Engineer: The target is FlgN protein from Eubacteriales: MDNIDKIILSLEKENNVYKELLSISKKKKDVIIDNKIDELDSIIKMEGNLVLEISKLEDEREKAVDELAKELGCDGKELSISYLCSKLEDRRVVDLKKIADNIGKTLSELKEINDLNGKLIEQSLEYVNFSINLVADIMEEQGSFRGNSLFDAKV
The starting design is a 68-residue minibinder: DDDDDDDDDDRFGRRFLLDMLDVIDEMIEAKRAENKDNGEDDEEVILEIARMMNYMLGLIADYLEKRL

The two are predicted to dock like this:
Amino acid sequence: MDNIDKIILSLEKENNVYKELLSISKKKKDVIIDNKIDELDSIIKMEGNLVLEISKLEDEREKAVDELAKELGCDGKELSISYLCSKLEDRRVVDLKKIADNIGKTLSELKEINDLNGKLIEQSLEYVNFSINLVADIMEEQGSFRGNSLFDAKV
Amino acid sequence: DDDDDDDDDDRFGRRFLLDMLDVIDEMIEAKRAENKDNGEDDEEVILEIARMMNYMLGLIADYLEKRL
């Protein structure tokens, strides 16, 4: 398989992983809103596995890009897909541009849902911290937590 | 010679993301091993890990976008 075909294949595989990550991130939104902590924990592990897969695919793409750059006589240069498309005189540039455009759209959606999830996570943390402090204040007023509280020491 | 253009932030970005994953995995394992006393602490810890993962996913998306 030549290097242009390897790059296209790697980008197609990457886009499939990005779409899977996007789908999980949308489920994560609902899981956070519904406060399903055990499901959130499972989602975090699935996200980690997808990030590991992305890292492996990025390694494959880098190798194919490096080999193609040597074939093109490109020395010391940036290896973006856009750059390679500007140097190639090959009809498969159309396929490279198309898959790069599809990936860009998927990453844009992923960034949007990820930003929303970040805000939801911060709100959930604020609620949890408020609830913990309220219970601690009630127990200190009753004097029942002196042995167990981090603020037990009056010194 | 200008060969230091190739050892740029590309290498640091991926290494950092992999290190973040290892930290998140260790935090999850440590908290599960300790979780016998504090159900609410489990919720807070999982949310804190989710916050770290959320930050990392943002960095990953930015990194991948720049390579297009």
Where does it sit?

Analyst: Every structure and outcome here is computed, with no binding measured. The binder's helix 3 lies along a largely helical target surface, from I37, L40 and L125, past L21 and V51, to Y18 and L107. Its helix 2 reaches the target's acidic D41, D59 and E62.

Engineer: The start is our running best. Up, down or flat: how does R14Q/E43D/L68F in the binder affect binding?

Analyst: Flat, in the prediction. The terminal F68 reaches the target's hydrophobic L11, Y18 and L107, but Q14 gives up salt bridges to target D59 and E62, and the shorter D43 loses its hydrogen bond to target N35. Gains and losses may cancel.

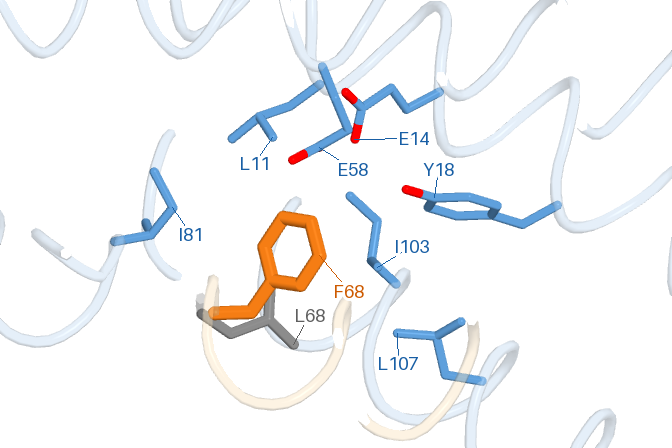
L68F, with the old side chain gray, the new one orange, and target residues including L11, Y18 and L107 blue. Throughout, dashed lines are the polar contacts of just the one model drawn; the text goes by what most predictions agree on, which may be fewer bonds.

Engineer: Which binds more tightly, the R32F/E65I/K66R variant or the running best?

Analyst: Neither; their predictions look equivalent. F32 on helix 2 loses the salt bridge to target D41, and I65 on helix 3 loses that to target K111 while staying against L107. Position 66 still only grazes target S80. Those bridges seem dispensable.

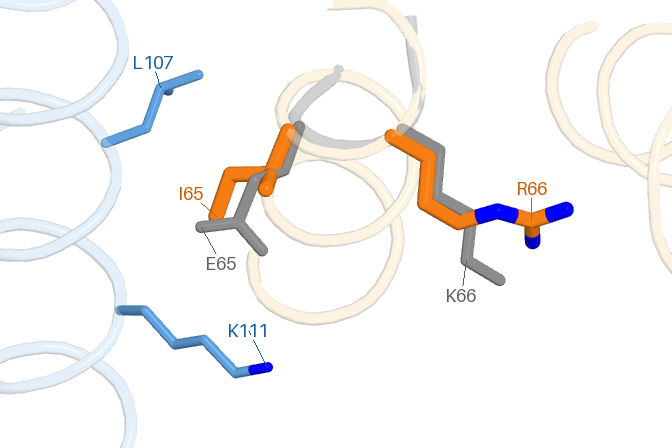
E65I and K66R with target L107 and K111.

Engineer: Would the L21M/R32M/E43K/E65Y variant lose grip on the target?

Analyst: No, its modelled grip stays the same. Binder M21 trades target V51 for G48, and Y65 rests on target G104 and L107. Positions 32, 43 and 65 shed their polar links to target D41, N35 and K111. Despite its reversed charge, K43 still meets target I37.

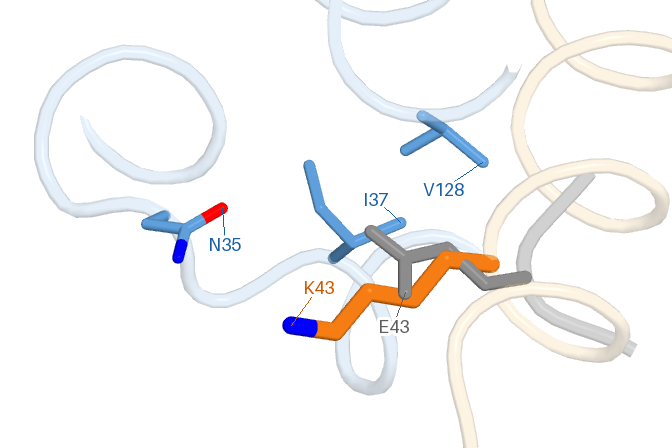
E43K with target N35, I37 and V128.

Engineer: After R14Q/N54W/R67Q, does the binder bind more or less avidly?

Analyst: Apparently neither; predicted binding is unchanged. Midway along helix 3, W54 retains the backbone-mediated hydrogen bonds with target N114 and leans on G118 instead of I121. The glutamines forfeit the arginines' salt bridges, though Q67 keeps its backbone bond to target I81.

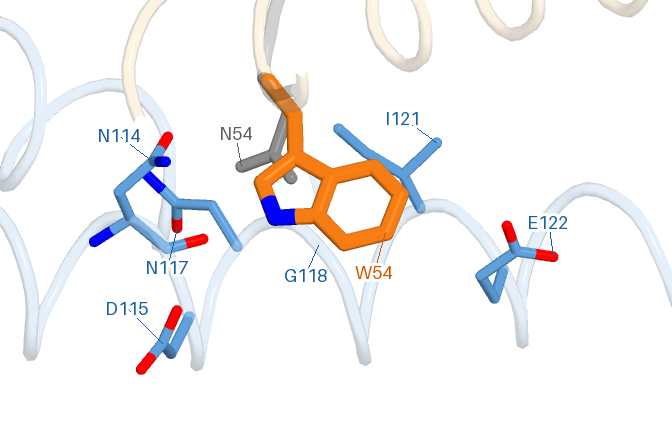
N54W with target N114, G118 and I121.

Engineer: Characterise the binding outcome of E44D/L47E/L68R.

Analyst: Severely impaired binding is predicted. Binder L47 lay against target I37, S124 and L125. Glutamate hydrogen-bonds to S124, but puts a charge between hydrophobic side chains, where shedding water is probably costly. D44 draws back from target V128, and R68 loses the backbone bonds to target I81 and S82. No substitution can be blamed alone.

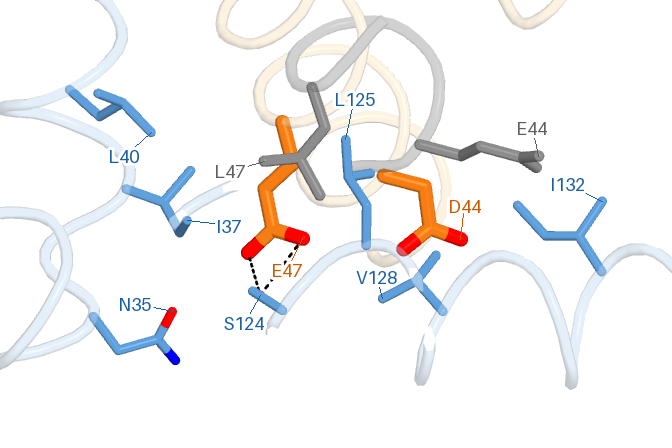
L47E and E44D with target I37, S124, L125 and V128.

Engineer: What is the expected outcome of E44D/L47V/E48D/L68F?

Analyst: Probably diminished binding, with a shifted pose. V47 holds only target L125, D44 leaves target V128, and D48 remains peripheral. F68 again finds the hydrophobic patch around target Y18, now without the terminal backbone bonds. This variant and the previous one both alter positions 44, 47 and 68, so the cause stays unresolved.

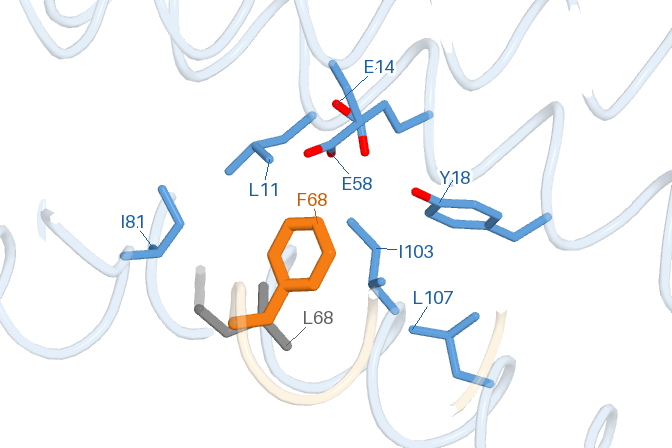
L68F with target Y18, I81, I103 and L107.

Engineer: Does R14K/R32K/A61P send binding up or down, or leave it flat?

Analyst: Flat, as modelled. K14 keeps the bridge to target D59 but not E62, and K32 lets go of target D41. Proline usually strains a helix, yet P61 stays on target K111 and adds L107.

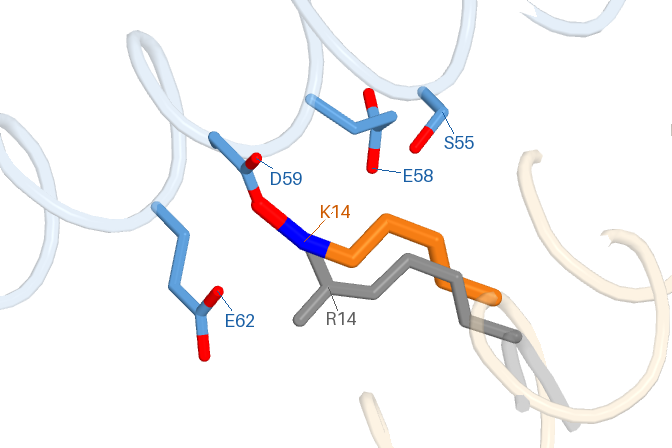
R14K with target S55, D59 and E62.

Engineer: Compare E40R/A50V/Y63W/R67S with the running best: which binds more tightly?

Analyst: Neither has a predicted edge. V50 touches the same target L40, I44 and I121 as alanine, suggesting some spare room. R40 reaches target S131 and W63 settles on target E58, while S67 swaps the E58 salt bridge for a hydrogen bond to target R61.

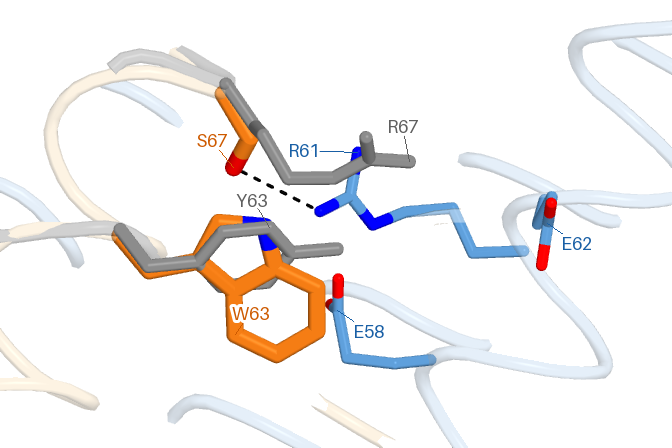
R67S and Y63W with target E58, R61 and E62.

Engineer: If A50V/R51Y/L57K were made, would it lose grip?

Analyst: Yes, its predicted grip loosens drastically. The binder cannot be placed reliably, so its new contacts are unknown. Previously R51 bridged to target E122, and L57 sat against target L21 and E47. Burying lysine there is a plausible cause, since A50V was tolerated in the previous variant, but R51Y could contribute.

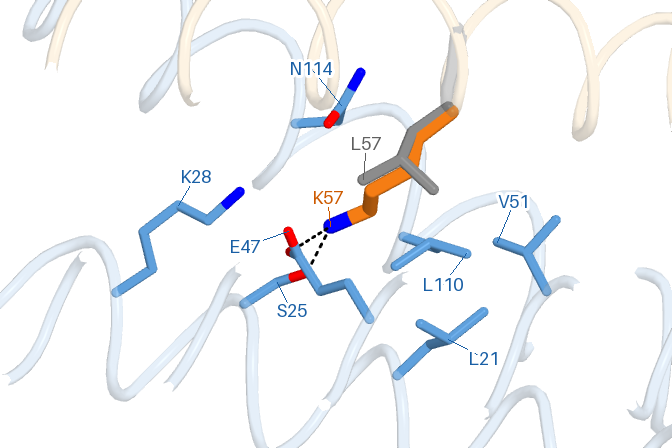
L57K with target L21, K28, E47 and V51.

Engineer: Is binding more or less avid after E44R/R51E/A61R/L64I?

Analyst: Neither, by the prediction. R44 adds target I132, E51 loses the bridge to target E122, and I64 keeps target Y18 and L107 but drops I54. The binder's new R61 gains target L107 while approaching the like-charged K111. These positions appear to accept considerable changes in charge.

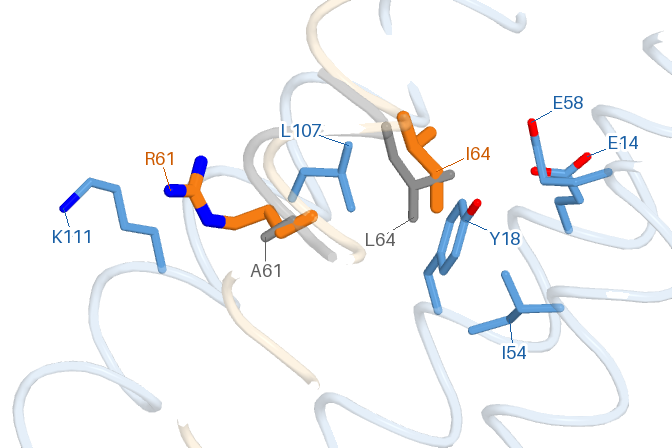
L64I and A61R with target Y18, L107 and K111.

Engineer: How would you characterise R14K/E43Q/R51K/L59I?

Analyst: Unchanged predicted binding. The lysines preserve bridges to target D59 and E122, although the one to E62 goes. Q43 keeps only target I37, and position 59 has no lasting contact before or after. Binder D25 and E29 pick up bridges to target K45 without evident net benefit.

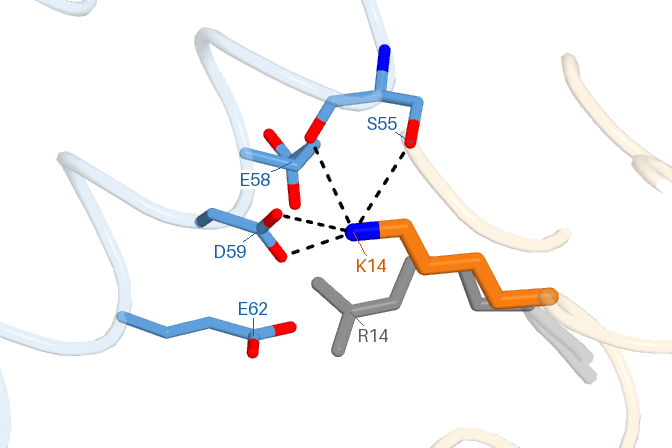
R14K beside target S55, E58, D59 and E62.

Engineer: What should we expect from D10E/I28L/L68K?

Analyst: Binding is expected to be unchanged. Loop residue 10 loses a marginal contact, while binder L28 sits more fully on target D41, I44 and K45. K68 abandons target A100 and I103 and the backbone bonds to I81 and S82. Either that terminal attachment is optional or the new packing compensates.

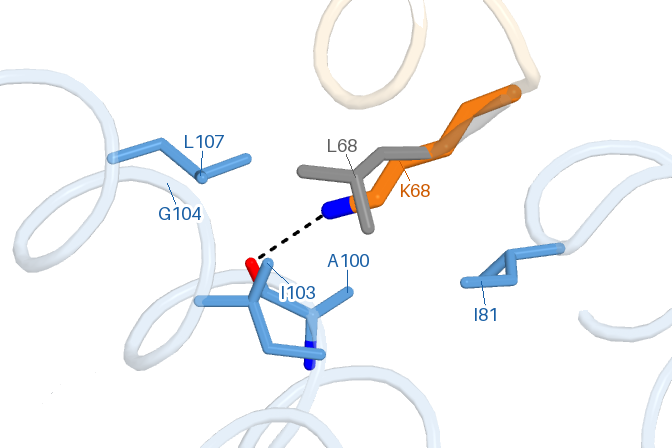
L68K with target I81, A100 and I103.

Engineer: Up, down or flat for D5I/I24Y/I28Y/R67W?

Analyst: The computed effect is flat. I5 on helix 1 stays clear of the target, while Y24 and Y28 meet target I44 and K45 respectively. W67 replaces the salt bridge to target E58 with a hydrogen bond and spreads over L11, E14 and I81. The contacts don't explain why this extra packing brings no gain.

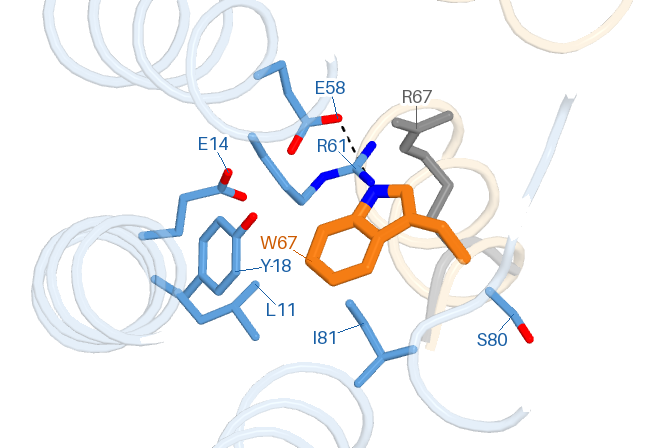
R67W with target L11, E14, E58 and I81.

Engineer: Which holds the target more tightly, R51Y/N54Q/L64R or the running best?

Analyst: They are predicted to be about equal. Y51 exchanges the bridge to target E122 for contact with I121. Q54 keeps bonding to target N114 and reaches K28. R64 stays on target Y18 and L107 while pairing with E14 and E58, which probably accommodates its charge. Tolerance of R51Y here strengthens the earlier suspicion of L57K.

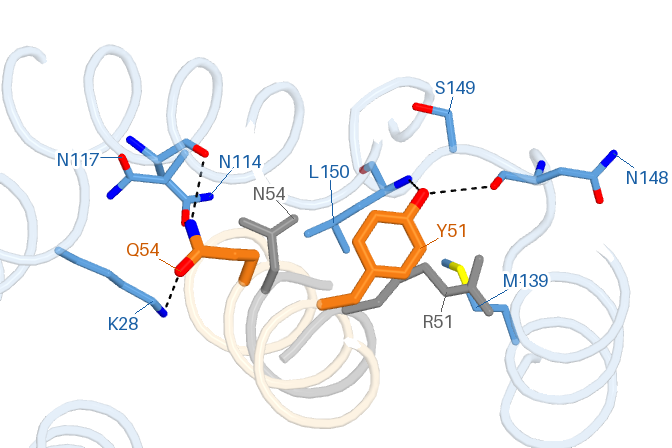
N54Q and R51Y with target K28, N114 and N117.

Engineer: Would R14Q/E43P/L57M loosen the binder's grip?

Analyst: No, the modelled grip holds steady. Q14 again loses its salt bridges, and P43 retains just target I37. M57 stays on target L21 and trades E47 for V51, consistent with this site suiting an uncharged, hydrophobic side chain.

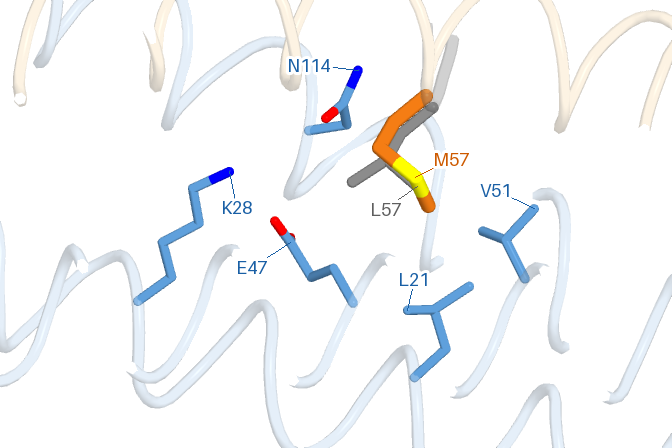
L57M with target L21, E47 and V51.

Engineer: After L18F/E43Q/I46M/L64M, does it bind more or less avidly?

Analyst: More avidly, the prediction suggests, and this variant becomes the running best. On helix 2, L18 only brushed target S55, whereas F18 lies against L52. Q43 and M46 preserve their predecessors' contacts around target I37, and M64 keeps target Y18 and L107 but leaves I54 and E58. Binder R11 also reaches target E62 and E78. The ring's hydrophobic contact may help, but its effect is not isolated.

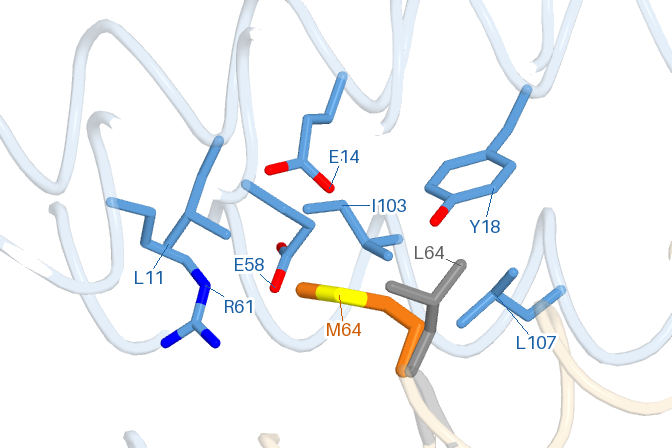
L64M with target Y18, E58 and L107.

Engineer: Characterise the outcome of L47A/A50E/R67G on that new background.

Analyst: Unchanged binding, as computed. A47 leaves target I37 and S124 but touches I121 and L125, so a large side chain seems unnecessary here. E50 gives up target L40 and bridges to K28, perhaps offsetting its closeness to target E47. G67 loses contact with target R61 and E78 but preserves the backbone bond to I81.

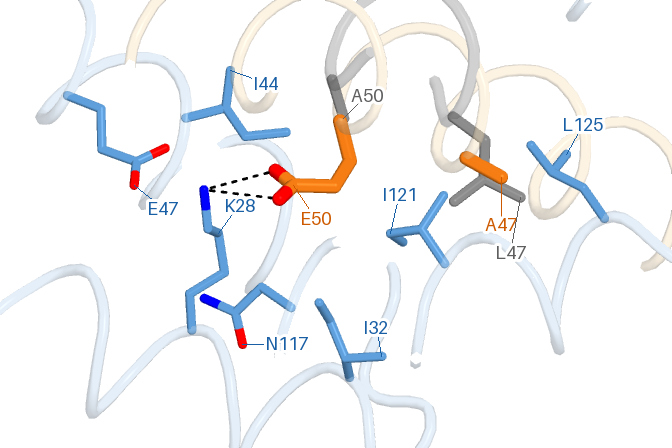
A50E and L47A with target K28, E47, I121 and L125.

Engineer: What is the expected binding outcome of I28R/K31W/A61I?

Analyst: Improved binding is expected, making this the running best. Binder R28 retains contact with target I44 and K45 and, despite that nearby positive charge, adds a salt bridge to D41. Where K31 had no stable partner, W31 covers target I37, D38 and D41. I61 extends alanine's contact with target K111 to L110 and N114. Broader coverage from both helices plausibly contributes, though the shares cannot be separated.

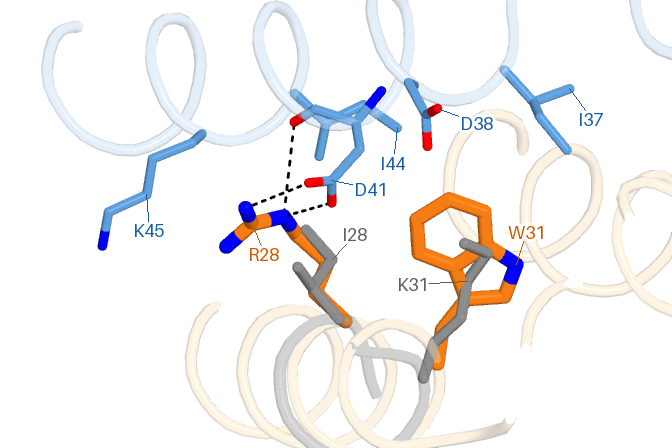
I28R and K31W with target I37, D38, D41, I44 and K45.

Engineer: Which design is best overall?

Analyst: The one carrying L18F/E43Q/I46M/L64M and I28R/K31W/A61I, which is predicted to bind far better than the start: DDDDDDDDDDRFGRRFLFDMLDVIDEMREAWRAENKDNGEDDQEVMLEIARMMNYMLGLIIDYMEKRL

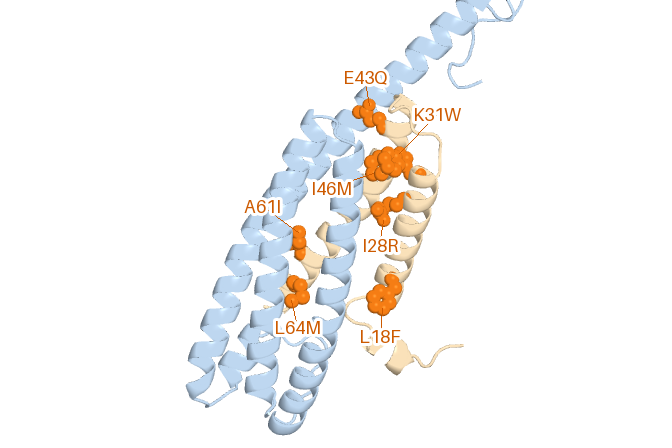
The final complex, with the target pale blue, the binder pale orange and the substituted side chains as orange spheres.

Engineer: What does this target want from a binder?

Analyst: The predictions favor a mostly hydrophobic face on helix 3. That means methionine or isoleucine at 46 against target I37 and L40, a nonpolar residue such as leucine at 47 against target L125, and leucine or methionine at 57 against target L21. Position 54 suits a hydrogen-bond partner for target N114, and 64 a side chain with enough hydrocarbon to cover target Y18 and L107.

The predicted gains come with grouped substitutions that widen this interface, including aromatics at 18 and 31 by target L52 and I37, arginine at 28 by target D41, and isoleucine at 61 by target L110. Salt bridges from binder 14, 32, 51 and 65 look replaceable, and extra bulk at 67 or 68 shows no benefit. The predictions argue against lysine at 57, and against aspartate at 44 combined with glutamate or valine at 47, although each appears only alongside other substitutions.